The target is a VOC domain-containing protein.

Target sequence: MSNCLHLAIPAGDLNLAKNFYCDVLGCKAGNREEGRWVDIDFWGNELTLHQSEEHLPTVRHDVDMGTVVVPHFGIHLPEREFQALKERIETAGIVYLDKPYRRFVGSVYEQETFFIEDPNGNVLEIKTMVNPKALFKVD

Starting binder sequence: SLSKEELIEALLKKLEYYLEKYPNVKEYEDIKLIYETAKVRGEEFSVGVIKYMQAQLDRIIRRIEERLQ

Backbone model:
């Protein structure tokens, strides 16, 4: 039995948000209630977009390479899929919130990551690890 | 509702306005990237992508104006 993550976010204009997750990120939509919410198959996780007037407040937290916006959510992708998505985002003229950068170079945790926003300013982190087996490794 | 062509034209005019208004902000190159992309390739994109660019520009401008007060 496998578990999957469930997340719900205030998506602003629901149709614009659905277009971003489906047409830009390549996700598939699932069930919906017209004008209120739609489920997105977010790489096998359940992401629910809610029509909203609000957006989430965010802050920047210090990390090893500068700052990161919180809250954020995201996905670890295989290298080829990560590079393909990065190319799609750049080709569409989407401005990164944080441009792609590498972390932990030379370690088992080495990874590349970037941050983007959906149309309502929800923050996504997309990353790829050189060694995916290092996920949750404790040193 | 506006056609895709009208949406692109409105987006380009807004981008041109803010590039002139804020020539010295750190976000200038971000606004310029949106402008160049929409100007050269706007007709290739869906209406949804054009509207995303509008939303992104609006968030960028809000951050600039909050900073400058």
């Amino acid at each position: 039995m496998s578990n999957c993550l469930h997340l719900a976010i205030p998506a602003g204009d629901l149709n614009l948000a659905k277009n971003f997750y489906c047409d830009v990120l390549g996700c598939k939509a699932g069930n919906r209630e017209e004008g209120r919410w739609v489920d997105i198959d977010f790489w096998g996780n359940e992401l629910t977009l809610h029509q909203s007037e609000e957006h989430l407040p965010t802050v920047r937290h210090d990390v090893d390479m500068g700052t990161v916006v919180v809250p954020h959510f995201g996905i670890h992708l295989p290298e080829r899929e990560f590079q393909a998505l990065k190319e799609r985002i750049e080709t569409a003229g989407i401005v990164y919130l944080d441009k792609p950068y590498r972390r932990f170079v030379g370690s088992v945790y080495e990874q590349e990551t970037f941050f983007i926003e959906d149309p309502n300013g929800n923050v996504l982190e997309i990353k790829t690890m050189v060694n995916p087996k290092a996920l949750f490794k404790v040193d | 509702s506006l056609s895709k062509e009208e949406l692109i034209e409105a987006l380009l005019k807004k981008l041109e306005y803010y590039l002139e208004k804020y020539p010295n902000v750190k976000e200038y190159e971000d606004i310029k990237l949106i402008y160049e992309t929409a100007k050269v390739r706007g007709e290739e994109f869906s209406v949804g992508v054009i509207k995303y660019m509008q939303a992104q520009l609006d968030r960028i401008i809000r951050r600039i104006e909050e900073r400058l007060q």

All structures and binding effects described here are computed, not measured.

The first mutant changes the binder's S to Y at position 46, a loop residue with no steady target contact. This mutation may render the binder less potent at binding the target than its parent, the starting design, which stays. The tyrosine finds no lasting partner either, so the contacts do not explain the loss.

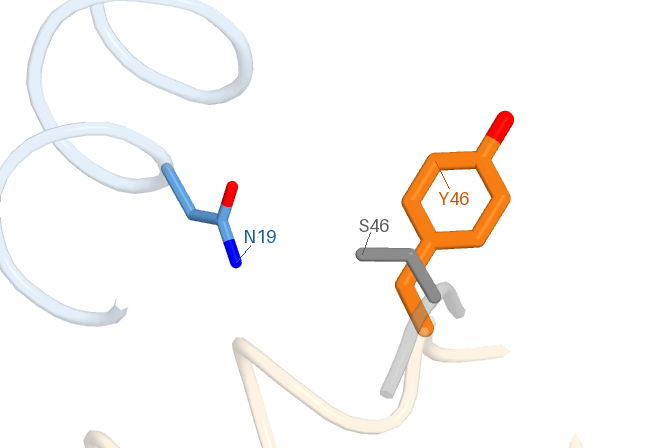
S to Y at position 46 near target N19, with the old side chain gray, the new one orange and the target's residues blue. These views use one predicted model apiece and draw its polar contacts as dashes; the discussion ignores those that don't recur across predictions.

The next mutant changes helix 3: K to L at position 51, Y to K at 52 and R to H at 63. K51 grazes target L16, and R63 forms a salt bridge with target E117. Y52 packs on the target's F20, I94, D118 and P119 and hydrogen bonds to its E117 backbone. Upon these mutations, the complex is predicted to form far less readily, and the parent is kept. No reliable binding pose emerges. Putting a charge where a ring meets a largely hydrophobic patch is a plausible cause, though it is not tested alone.

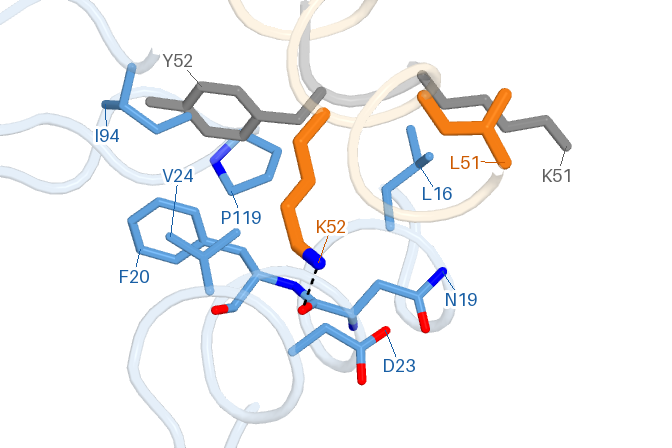
Y to K at position 52 and K to L at 51, with target L16, F20, I94 and P119.

M to K at position 53 replaces a helix 3 residue that only brushes target A92 and G93. After this mutation, the binder is expected to hold the target more tightly, and the mutant becomes the parent. K53 hydrogen bonds to the backbone of both residues. They lie where a target helix ends, a place where carbonyl oxygens often lack partners, and lysine probably supplies the donor that methionine cannot.

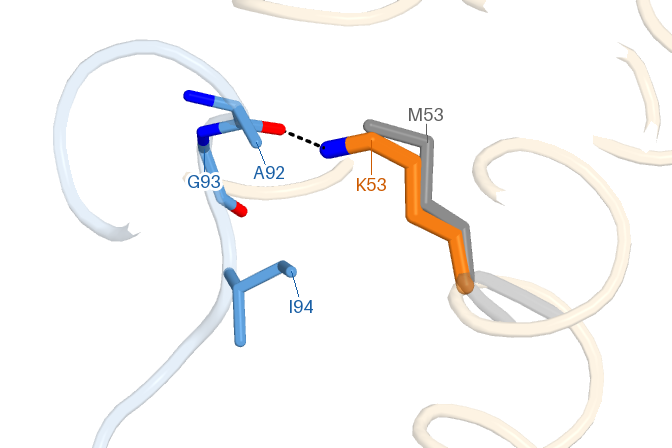
M to K at position 53, with target A92, G93 and I94.

E to K at position 20 reverses a charge in the binder's helix 1, at a site with no steady target contact. The mutation may leave the binder about as potent as the parent, and it is not kept. The lysine also stays clear of the target, which likely explains the indifference.

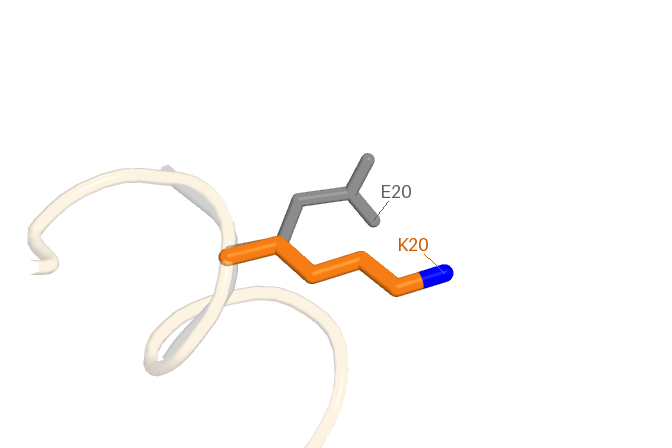
E to K at position 20, with no target residue close enough to draw.

Another mutant combines R to K at position 41, F to W at 45 and R to K at 59. R41, in helix 2, packs on target T91 and hydrogen bonds to its backbone, while F45 rests on target A92. R59, in helix 3, forms a salt bridge with target E117, packs on E117, P119 and G121, and hydrogen bonds to the D118 and P119 backbone. Upon these mutations, the modelled complex forms far less readily, so the parent stays. The binder has no dependable pose. Lysine keeps arginine's charge but not its broad hydrogen-bonding group, and tryptophan adds bulk; either could contribute.

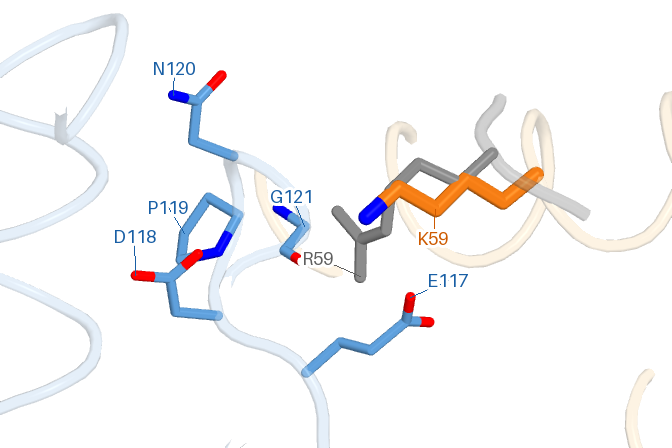
R to K at position 59, with target residues E117 to G121.

L to T at position 15 alters a helix 1 residue with no lasting target contact. After this mutation, the binder is predicted to hold on about as tightly as the parent, which is retained. T15 makes no steady contact either, consistent with a site outside the interface.

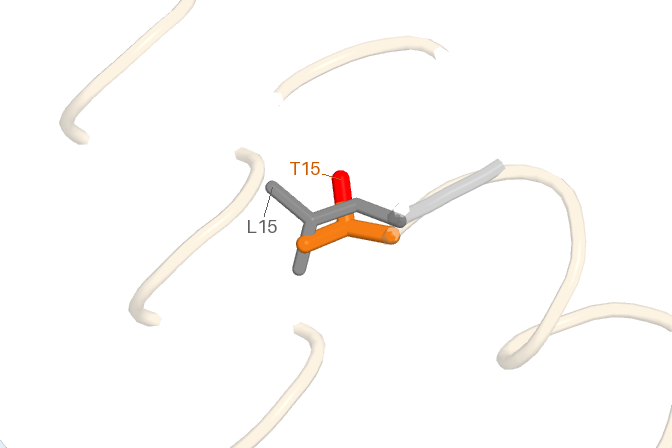
L to T at position 15, with no target residue in drawing range.

Next come L to M at position 33, R to S at 41 and R to E at 59. L33, in helix 2, skims target G93 and V95; R41 holds target T91, and R59 engages the target stretch from E117 to G121. Together these mutations may render the binder far less potent, and they are dropped. No trustworthy pose is found. Glutamate could be repelled by target E117, and serine is probably too short to reach T91, but their effects cannot be separated.

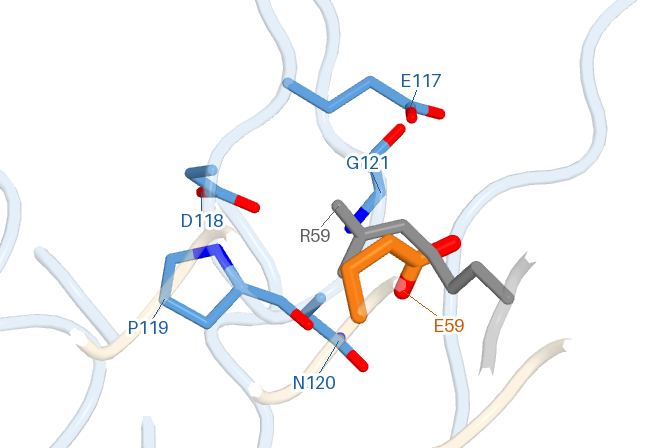
R to E at position 59, laid onto the parent's pose, with target E117 to G121.

The following mutant has D to E at position 30, F to I at 45 and R to Q at 59. D30, in helix 2, packs on target V95, F45 lies on target A92, and R59 pairs with target E117. Upon these mutations, the complex is computed to form far less readily, and the parent stands. The binder's placement is uncertain. Glutamine cannot make the salt bridge, though the other mutations may share the blame.

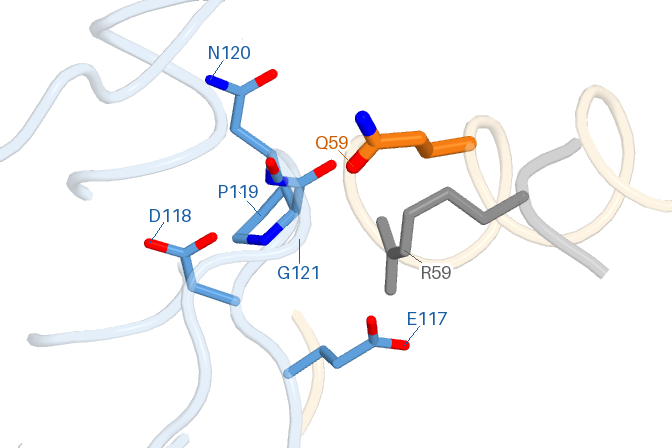
R to Q at position 59, laid onto the parent's pose, with target E117 to G121.

I to L at position 34 comes with R to A at 41 and Y to K at 52. I34, in helix 2, packs on target V95, R41 on target T91, and Y52 on the target patch around F20 and I94. After these mutations, the binder is expected to hold on far more loosely, and none is kept. There is no convincing pose. Both mutants carrying K52 end this way, suggesting that the patch disfavors lysine, although losing the R41 side chain may also matter here.

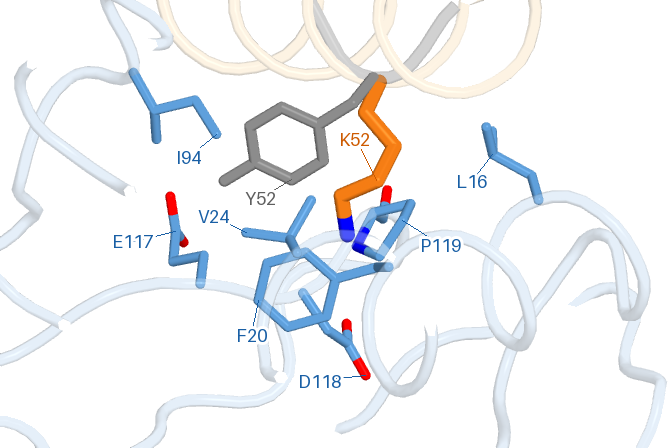
Y to K at position 52, laid onto the parent's pose, with target F20, V24, I94 and P119.

F to L at position 45 changes the loop residue that rests on target A92. This mutation may render the binder more potent, and the mutant becomes the parent. L45 still packs on A92. Binder L33 gains packing on target G93, while binder A55 loses target P119 and binder R59 loses target G121. The smaller side chain may let the helices settle differently against the target.

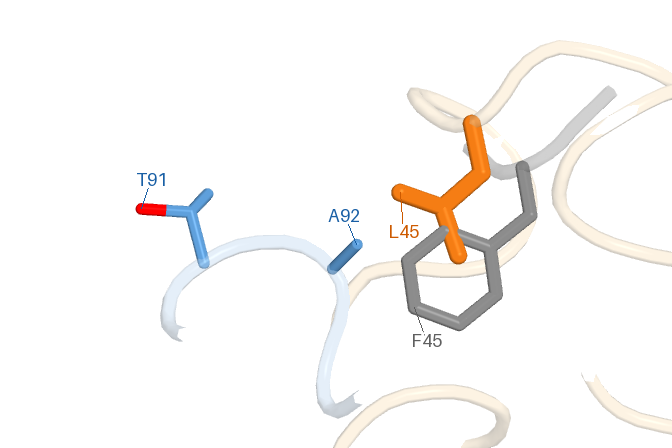
F to L at position 45, with target T91 and A92.

The next mutant carries L to E at position 33, Y to F at 52 and R to P at 59. L33 packs on target G93; Y52 covers its patch, now including target V24, and bonds to the target's E117 backbone; R59 pairs with E117 and touches target P119. Upon these mutations, the complex is predicted to form less readily, so the parent remains. E33 moves to target V95. F52 keeps the hydrophobic packing but loses D118 and the hydrogen bond, while P59 touches E117 and G121 without a salt bridge. Binder A55 gains target L16 and P119, and binder R62 gains target H55. These gains apparently fail to offset the lost polar bonds and any helix strain from proline.

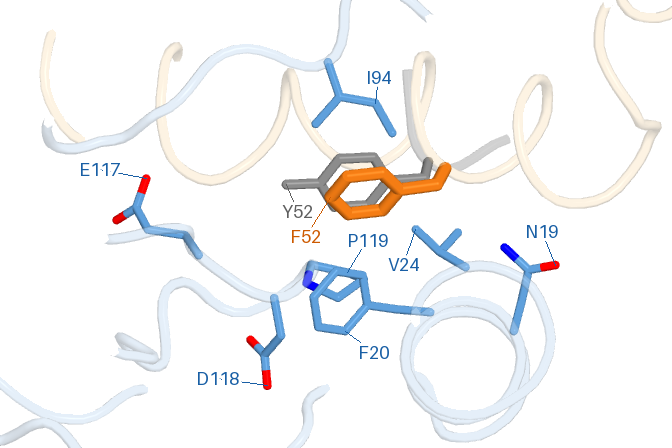
Y to F at position 52, with target F20, V24, I94, E117 and P119.

L to T at position 15 returns alongside E to D at 36 and A to T at 38, both in helix 2. None of the old residues steadily touches the target. After these mutations, the modelled binder holds on more tightly, and all are carried into a new parent. The new residues make no steady contacts either, leaving the gain unexplained. T15 alone was neutral on an earlier parent, but no single mutation can be credited.

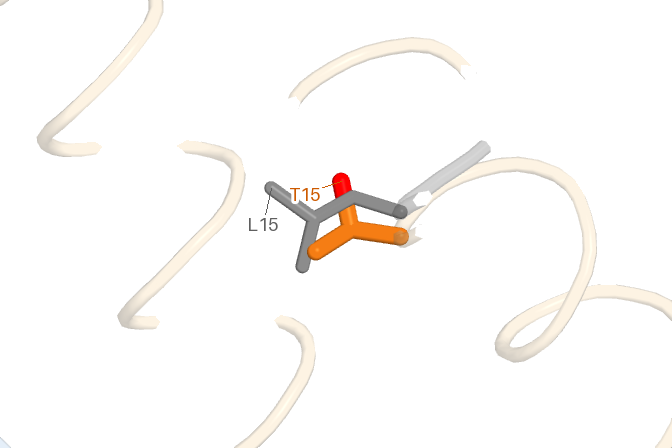
L to T at position 15, with no target residue near enough to show.

D to T at position 30 replaces a residue that packs on target V95. This mutation may render the binder far less potent, and the parent is kept. T30 hardly reaches V95. Binder L33 slides from target G93 to V95, binder T37 loses G93, and binder V49 loses target D23, although Y52 and R59 gain contacts at target E117 and P119, respectively. The branched threonine may disturb how helix 2 sits.

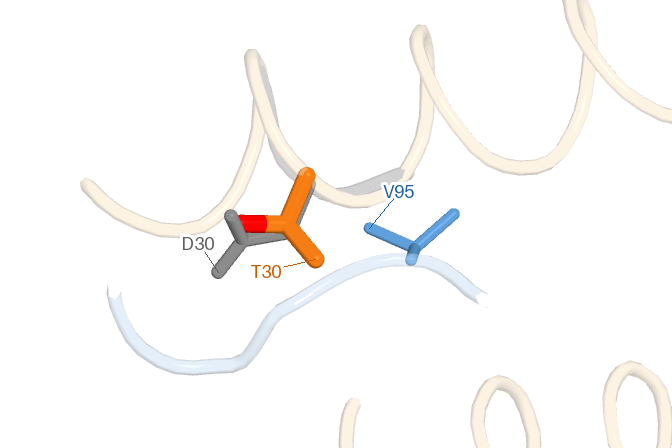
D to T at position 30, with the parent laid onto the mutant's pose, beside target V95.

L to F at position 45 restores the original residue where leucine packs on target A92. Upon this mutation, the complex is expected to form less readily, so leucine stays. F45 also packs on A92, and binder R59 gains hydrogen bonds to the target's D118 and P119 backbone, but binder V49 and Y52 lose target D23 and V24. The ring may hold helix 3 slightly away from that target helix.

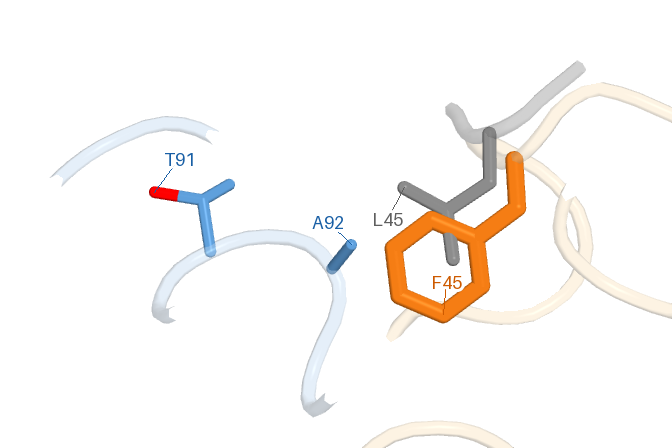
L to F at position 45, with target T91 and A92.

D to F at position 30 is combined with R to E at 41 and R to L at 59. The old residues contact target V95, T91 and E117, respectively. After these mutations, the binder is predicted to hold on more loosely, and the parent stays. F30 packs on V95, E41 only grazes T91, and L59 touches E117 and G121 without a salt bridge. Binder G48 gains a backbone hydrogen bond to target N19 and A55 gains target P119, while L33 and V49 lose their packing. The arginines' polar bonds are probably missed, yet a pose survives without them.

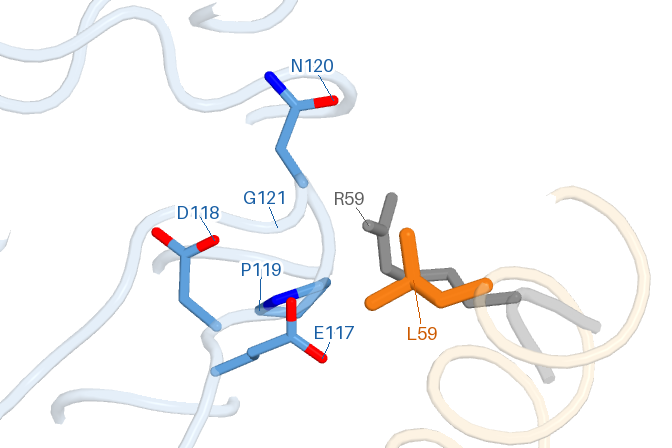
R to L at position 59, with target E117 to G121.

K to M at position 53 reverts the residue that hydrogen bonds to the target's A92 and G93 backbone. This mutation may render the binder far less potent, and lysine is retained. M53 merely brushes those residues. Binder V49 and Y52 lose target D23 and V24, while A55 and R59 gain target P119 and G121. The reversal supports the inference that lysine's hydrogen bonds anchor helix 3.

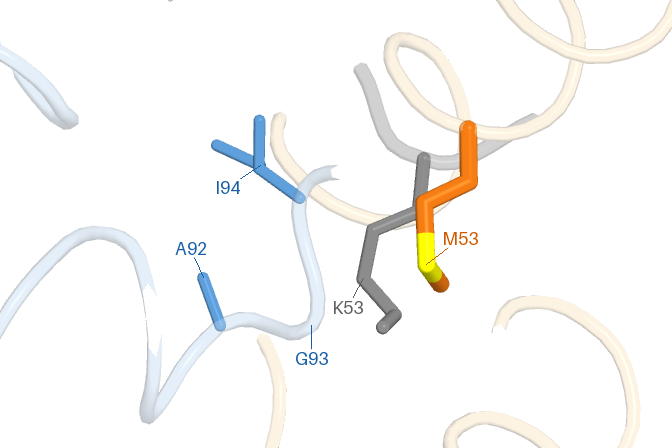
K to M at position 53, with target A92, G93 and I94.

Q to Y at position 56 replaces a helix 3 residue that packs on target V95 and hydrogen bonds to its backbone. Upon this mutation, the computed complex forms far less readily, and the parent is unchanged. Y56 keeps the packing but not the bond. Binder L33 shifts from target G93 to V95, V49 and Y52 lose target D23 and V24, and R59 gains a bond to the target's P119 backbone. Glutamine's amide probably suits this exposed backbone better than a bulky ring does.

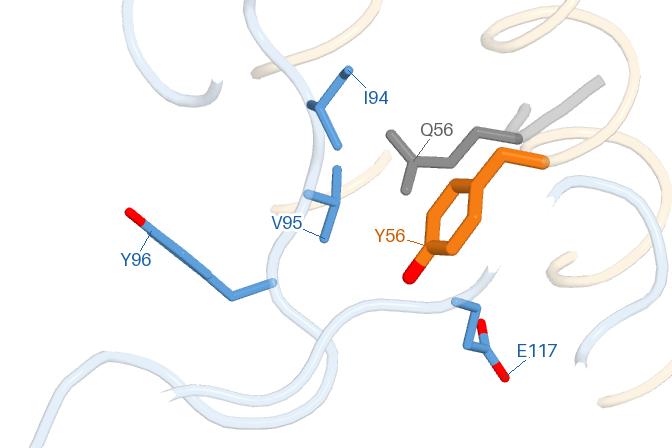
Q to Y at position 56, with target I94, V95, Y96 and E117.

The best design overall carries L to T at position 15, E to D at 36, A to T at 38, F to L at 45 and M to K at 53. It is predicted to bind far better than the start, with a confidently modelled interface.

Final binder sequence: SLSKEELIEALLKKTEYYLEKYPNVKEYEDIKLIYDTTKVRGEELSVGVIKYKQAQLDRIIRRIEERLQ

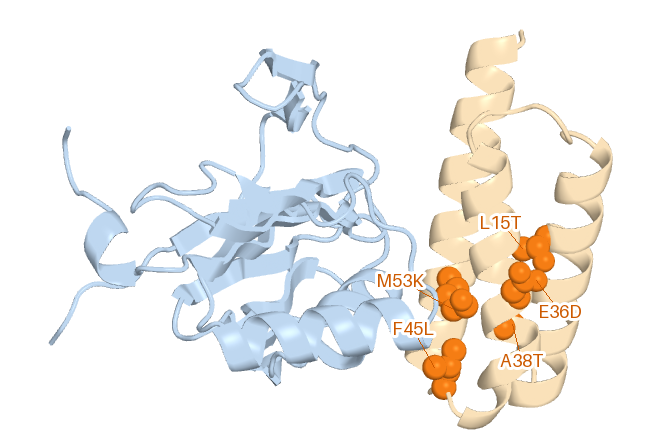
The final complex, with the target pale blue, the binder pale orange and the changed side chains as orange spheres.

The predictions favor a binder that hydrogen bonds to the target's backbone from T91 to V95. The firmest evidence is for lysine at binder position 53, facing A92 and G93, and glutamine at 56, facing V95. Leucine is preferred to phenylalanine at 45, and aspartate to threonine at 30. Binder L33, I34 and T37 complete the packing on target G93 and V95, while V49 and A55 rest on target D23 and L16.

The predictions also favor tyrosine at 52, with its ring on the target's F20, V24, I94 and P119 and its hydroxyl available to the E117 backbone. Arginine is favored at 41, beside target T91, and at 59 and 63, beside target E117. These positions were changed only in combinations, so their individual weights are uncertain. The changes to avoid are lysine at 52, methionine at 53, tyrosine at 56, threonine at 30, and swapping out several interface residues at once, which lowered predicted binding every time.